Refining a helical minibinder against GrpE

The target is GrpE, a co-chaperone of DnaK, here from a member of the Patescibacteria group. The site is a long helical surface where aromatic and aliphatic side chains lie among charged and polar ones. A binder has to cover the oily parts closely without burying a charge or crowding the helices apart.

Target sequence: MSEENKILEENKILAQKIEELNKKCDEYLSGWKRAKADYLNLEKEMSRAKEEWIKFSNWDFISELISVLDSFDKAISHIPSEDSSNPWVKGLINIKNQFENILKNQGLEKIKTLGEKFNPDYHEVIKKKGEGEKIVEEVQSGYLYQGRLLRPAKVVIG

The starting binder, two helices joined by a loop: RKRRRRRRERRRRDREEEREFDRALLEWRRALLDLIKALKDLLNSVDDETMKEAIKEIIEEAKPLADRLEEEIKIYRKLRRRRRQ

Predicted structure:
Amino acid sequence: MSEENKILEENKILAQKIEELNKKCDEYLSGWKRAKADYLNLEKEMSRAKEEWIKFSNWDFISELISVLDSFDKAISHIPSEDSSNPWVKGLINIKNQFENILKNQGLEKIKTLGEKFNPDYHEVIKKKGEGEKIVEEVQSGYLYQGRLLRPAKVVIG
Amino acid sequence: RKRRRRRRERRRRDREEEREFDRALLEWRRALLDLIKALKDLLNSVDDETMKEAIKEIIEEAKPLADRLEEEIKIYRKLRRRRRQ
Repeated sequence: MSEENKILEENKILAQKIEELNKKCDEYLSGWKRAKADYLNLEKEMSRAKEEWIKFSNWDFISELISVLDSFDKAISHIPSEDSSNPWVKGLINIKNQFENILKNQGLEKIKTLGEKFNPDYHEVIKKKGEGEKIVEEVQSGYLYQGRLLRPAKVVIG
Repeated sequence: RKRRRRRRERRRRDREEEREFDRALLEWRRALLDLIKALKDLLNSVDDETMKEAIKEIIEEAKPLADRLEEEIKIYRKLRRRRRQ
């Protein structure tokens, strides 16, 4: 066997080894790309979760919360005035006030009505009792949320 | 180096926003749960059946909102735990 044949055979072995190393490099690169993709997908999932939380605390949720306040107002409106000193009546009003204060700190503001001049940006007239433009009765509370009109107050002017 | 600094500043801002978001959600949850508990305790003192029903209706309106908020908090915490692993 000639010396040239030994060299040619060694070159084949080296070429095969280079090919094996290249395949391993490709395998490591694929593993790194997969790990990077997994990380990016996790970041996407966290962004979607954050967007869902923002939507949950948004306009629609606050609109549902004011229905709870409406139910409070309805219940309180049926209490006879002679019962207003009753301890459980005071407790009910205090519970409502505590809840309202928390909502106010979150940006919910009750629209002022009684004694105010009618303003179509904030009020909706449902009845007129005279020729004046002052609000004499609040039929349904109105609210601003973070400075924007959530719901106008329904009022009677006169 | 600019890329690494921008990435570090973004991560700090993201963590700060996450803490504010968590705090806001927990305050809403606490407000609703405190409301429901206080109304349930108040019912023991109410001697008017019409008013008992009115207070129970307030509780029944508040409960689904509290449940919905609790579920959103659980989902968010689960996703945060996976991100840190």

All structures and binding outcomes here come from computation, and none has been measured. Each step applies several mutations to the incumbent, the best design so far, and compares the result with it. Mutated positions always belong to the binder, and the residues they touch belong to the target.

1. The mutations are L to V at position 39, E to L at 72 and Y to H at 76. L39 packs against the target's F72 and I95, E72 rests on W53, and Y76 grazes M46 and W53. The calculation disfavors the set, so the starting design stays. V39 keeps both partners, L72 moves to F56 and H76 lies against W53, while the binder's E61 loses its hydrogen bond to S71. The shorter valine may fill its space less well, but its effect cannot be separated from the others.

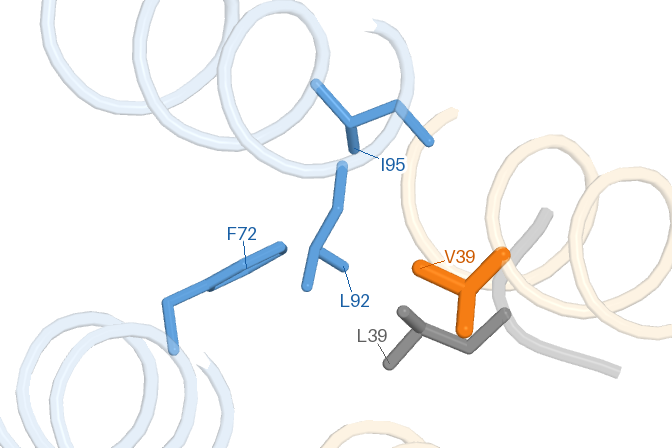
L to V at position 39 near the target's F72, L92 and I95, with the old side chain gray, the new one orange and target residues blue. Dashes in these pictures mark polar contacts in a single prediction; only those that persist from model to model count as bonds in the text.

2. Next come R to E at position 10, F to A at 21 and L to I at 35. R10 has no lasting contact, F21 lies on W53 and I54, and L35 meets F72 and F99. This combination is favored by the calculation and becomes the incumbent. E10 still has no steady partner, A21 retains only I54, and I35 adds I95 to leucine's contacts. Isoleucine's branched shape may suit this hydrophobic patch, though removing the bulky ring at 21 could also help.

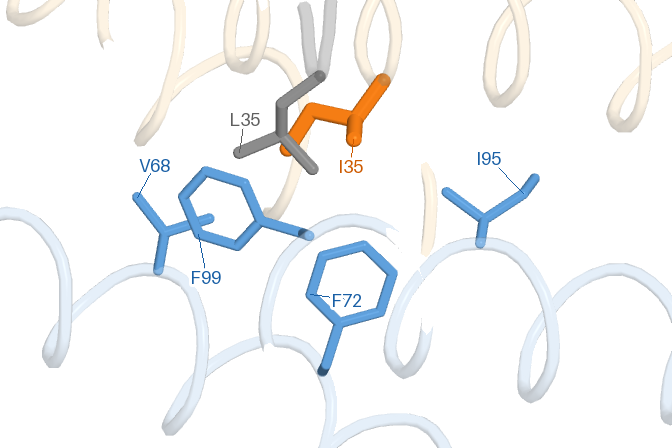
L to I at position 35, with the target's V68, F72, I95 and F99.

3. This step tries W to H at position 28, L to F at 39 and R to E at 83. W28 spreads across N58, F61, I62, L65 and Q106, L39 touches F72 and I95, and R83 has no regular partner. The variant is strongly disfavored and is dropped. The model cannot place it reliably on the target, so there are no new contacts to read. Plausibly the small, polar histidine cannot replace tryptophan's broad ring, or phenylalanine overfills position 39.

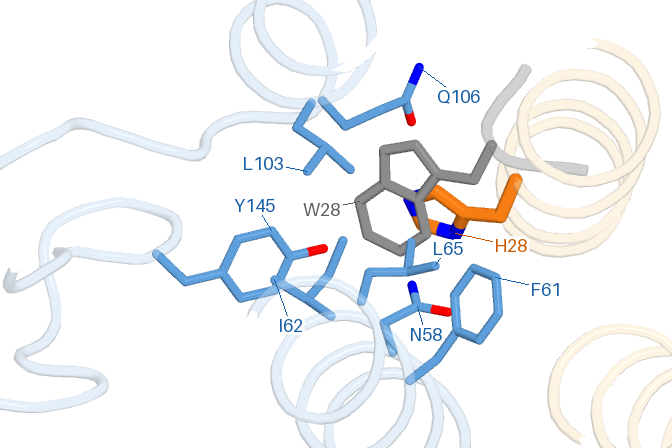
W to H at position 28, with the target's N58, F61, I62, L65, L103, Q106 and Y145.

4. The changes are A to V at position 38, S to A at 45 and L to I at 69. A38 sits against I95, S45 brushes W88 and L69 contacts F61. The calculation has no clear preference, and the incumbent stands. V38 and I69 keep the same partners and A45 settles onto W88. These modest substitutions seem largely to preserve the existing fit.

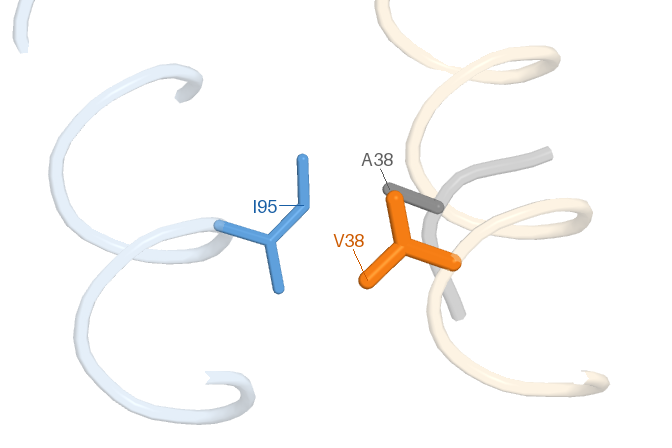
A to V at position 38, beside the target's I95.

5. Here the mutations are E to T at position 27, V to M at 46 and E to Y at 61. E27 hydrogen-bonds to Q106, V46 leans on W88 from the loop, and E61 lies along S67 and V68. The result is essentially a tie, and nothing is carried forward. T27 touches Q106 without the hydrogen bond, M46 stays on W88 and Y61 shifts to S71. That bond may be worth little, perhaps because water can satisfy the same groups.

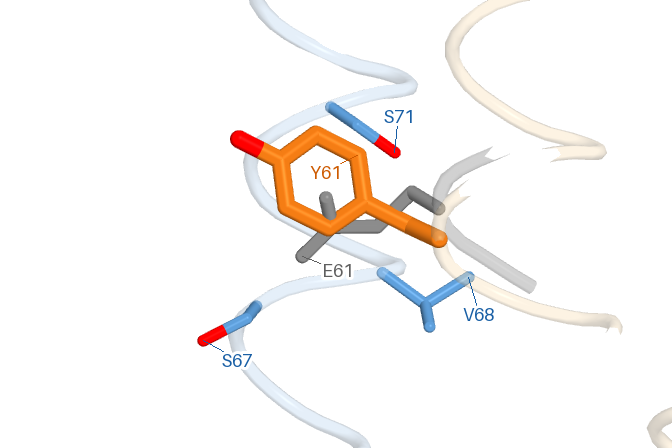
E to Y at position 61, with the target's S67, V68 and S71.

6. This variant has D to N at position 14, A to S at 24 and E to M at 27. D14 sits near the like-charged E51, A24 just reaches Q106, and E27 bonds to that same glutamine. It is neither favored nor disfavored, leaving the incumbent in place. N14 skims K50, S24 remains marginal and M27 rests against Q106. Removing a possible repulsion brings no net gain in this company.

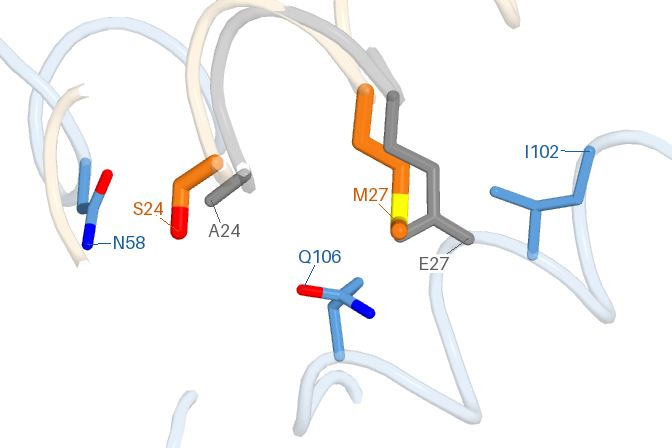
E to M at position 27 and A to S at 24, with the target's N58, I102 and Q106.

7. Both mutations fall in the second helix: R to K at position 68 and Y to R at 76. R68 contacts F61 and forms a salt bridge with E64, while Y76, in the incumbent, lies on K50 and I54. The calculation favors the pair, giving a new incumbent. K68 leaves F61 but keeps the salt bridge, and R76 hydrogen-bonds to N58 and the backbone of S57. The binder's R7 now reaches E43, and its D14 meets K50 and I54. Arginine's length and hydrogen-bond donors probably suit this polar stretch, although neither mutation is tested alone.

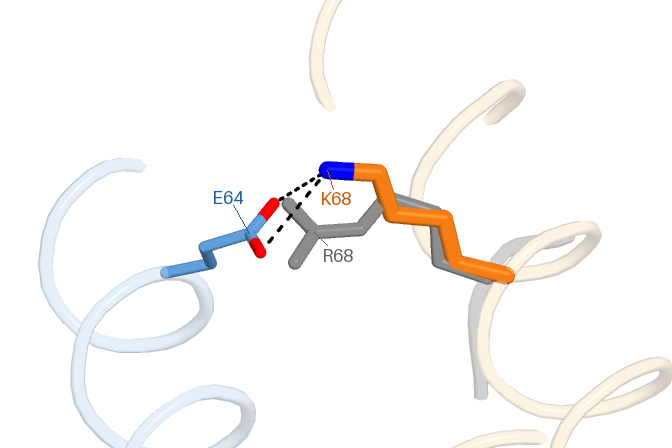
R to K at position 68 beside the target's E64, with the old binder laid onto the new pose.

8. The step combines A to V at position 38, E to R at 57 and R to A at 80. A38 contacts I95, while E57 and R80 only graze K74 and W53, respectively. The computed outcome is about level, so the incumbent is kept. V38 again sits on I95, and neither R57 nor A80 finds a steady partner. Those two positions appear too peripheral to matter much.

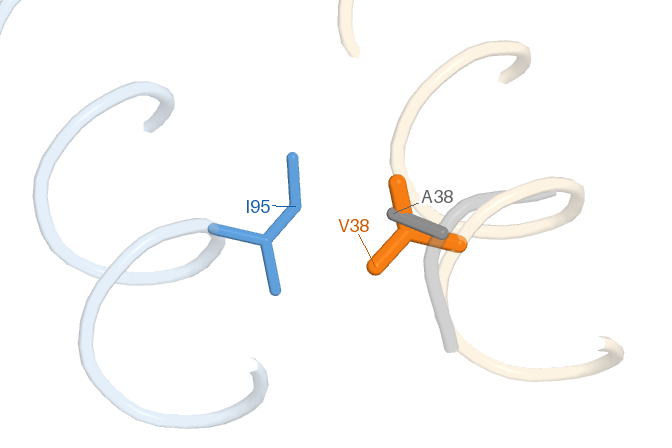
A to V at position 38, next to the target's I95.

9. The mutations are R to N at position 3, E to R at 27 and A to P at 38. R3 lies on L40 and pairs with E43, E27 bonds to Q106, and A38 touches I95. Neither design is preferred, and the incumbent remains. N3 lets go of the target, R27 keeps the hydrogen bond and P38 stays on I95. Glutamine can both donate and accept hydrogen bonds, which may explain why either charge serves at 27. Proline usually strains a helix, and the contacts do not explain its tolerance here.

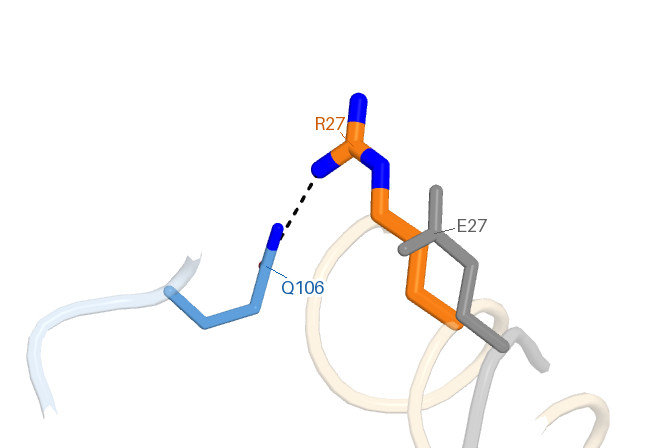
E to R at position 27, beside the target's Q106.

10. Three conservative mutations follow: E to D at position 10, E to D at 27 and S to T at 45. E10 brushes S47, E27 bonds to Q106, and S45 is at the edge of W88. The calculation is indifferent, and they are not kept. Each replacement repeats its predecessor's contact, suggesting that exact side-chain size matters little at these spots.

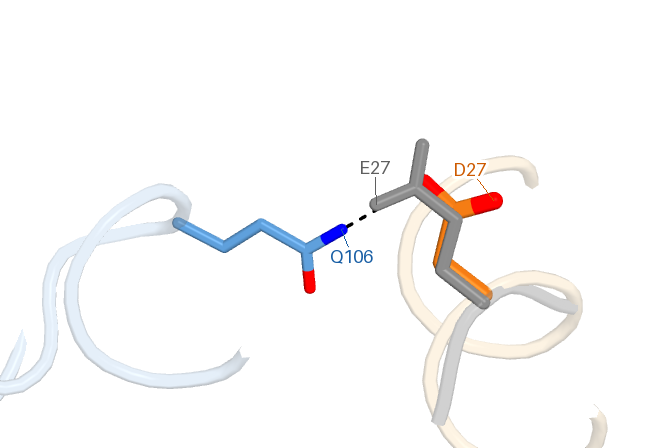
E to D at position 27, beside the target's Q106.

11. This step makes R to A at position 13 and E to L at 17. R13 forms a salt bridge with E51, and E17 lightly touches I54. There is no appreciable change, so the incumbent holds. A13 loses the bridge, L17 packs against I54, and the binder's D14 pairs with K50. The gains may offset the loss, or all may be minor.

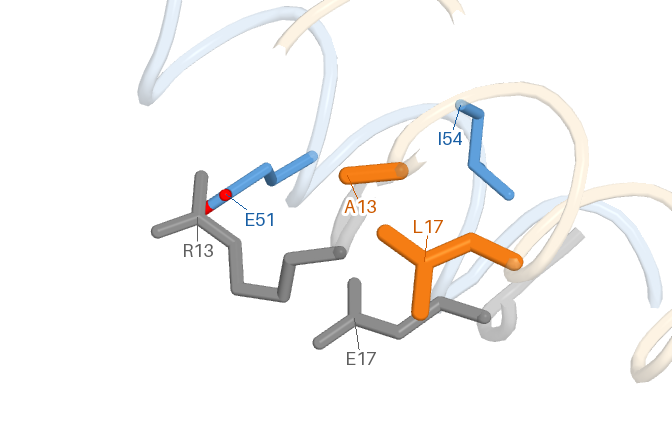
E to L at position 17 and R to A at 13, with the target's E51 and I54.

12. The mutations are D to N at position 14 and S to N at 45. D14 rests on K50 and I54, close to the negative E51, and S45 skims W88. The variant comes out even with the incumbent and is set aside. N14 keeps only I54, and N45 still scarcely reaches W88. As in step 6, the nearby like charge seems to cost little.

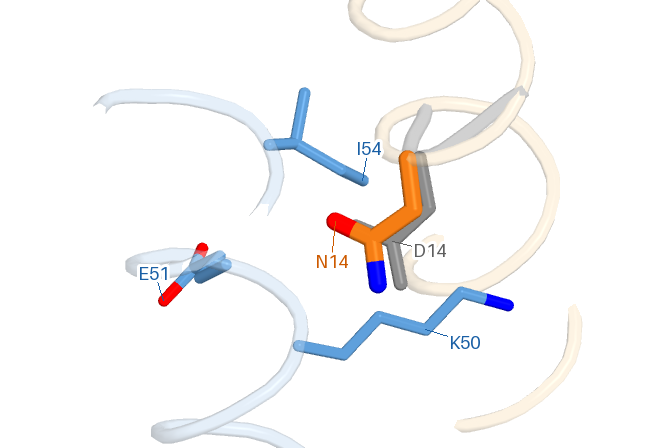
D to N at position 14, with the target's K50, E51 and I54.

13. Now come E to N at position 10, L to F at 32 and I to R at 58. E10 grazes S47, L32 fits against L65 and F99, and I58 against S71 and F72. The calculation heavily disfavors the set, which is discarded. The binder shifts on the target: N10 still grazes S47 and F32 adds V68, but R58 makes only glancing contact with S71, F72 and A75. The binder's L39 also loses F72. A charge beside that aromatic ring, extra bulk at 32, or both probably unseat the hydrophobic core.

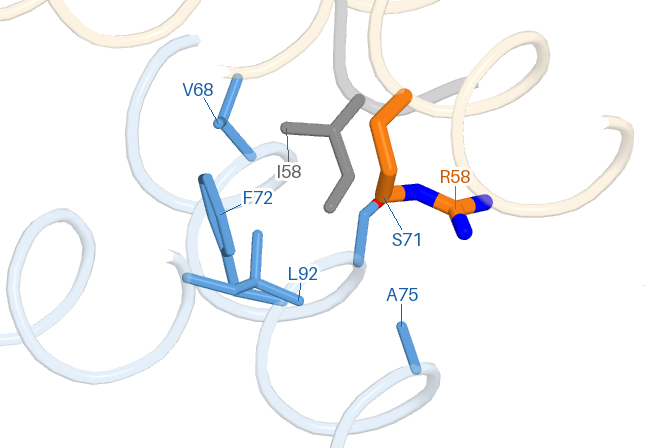
I to R at position 58, with the target's V68, S71, F72, A75 and L92.

14. The pair tried here is L to Y at position 32 and L to M at 42. L32 contacts L65 and F99, and L42 nestles among W88, G91 and L92. This design is disfavored, and the incumbent stays. M42 keeps all three partners, while Y32 adds V68 and a hydrogen bond to the backbone of the target's L65. More contact need not mean a better fit: a ring at 32 may be too large, as step 13 also suggests, though methionine's flexibility could contribute.

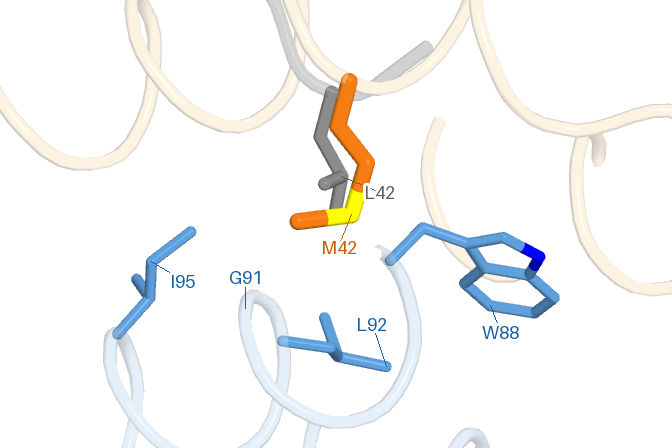
L to M at position 42, with the target's W88, G91, L92 and I95.

15. The mutations are I to L at position 35, restoring the original residue, and I to Y at 58. I35 touches F72, I95 and F99, and I58 touches S71 and F72. The calculation disfavors them, so neither is retained. L35 loses F99, while Y58 contacts S71 and A75 and bonds to the S71 backbone but leaves F72. Both replacements tried at 58 weaken the contact with F72, suggesting that a compact hydrophobic side chain fits best there.

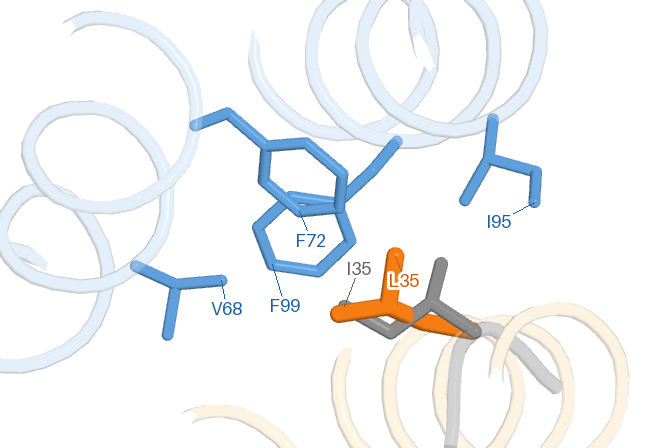
I to L at position 35, with the target's V68, F72, I95 and F99.

The best design overall is the incumbent from step 7, which is favored over the start and has a confidently predicted interface. It carries R to E at position 10, F to A at 21, L to I at 35, R to K at 68 and Y to R at 76.

Final sequence: RKRRRRRREERRRDREEEREADRALLEWRRALLDIIKALKDLLNSVDDETMKEAIKEIIEEAKPLADKLEEEIKIRRKLRRRRRQ

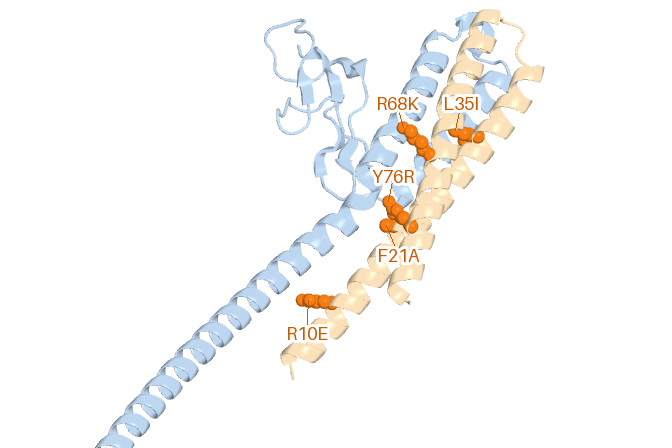
The whole final complex, with the target pale blue, the binder pale orange and side chains that differ from the start as orange spheres.

For this target, the predictions favor a closely fitted hydrophobic core. The binder's W28 offers a broad ring to the patch around the target's F61, I62 and L65. Medium-sized aliphatic residues at 32, 35, 39 and 58 cover the target's L65, F72, I95 and F99, while the binder's L42, V46 and M51 gather around W88. At the polar flank, the favored design has K68 facing the target's E64 and R76 bonding to S57 and N58. Binder positions 10, 14, 27, 38 and 45 accept varied side chains with little computed effect.

The predictions argue against histidine at 28, aromatic rings at 32, valine or phenylalanine at 39, and arginine or tyrosine at 58. Each of these was tried alongside other mutations, so the individual warnings remain inferences.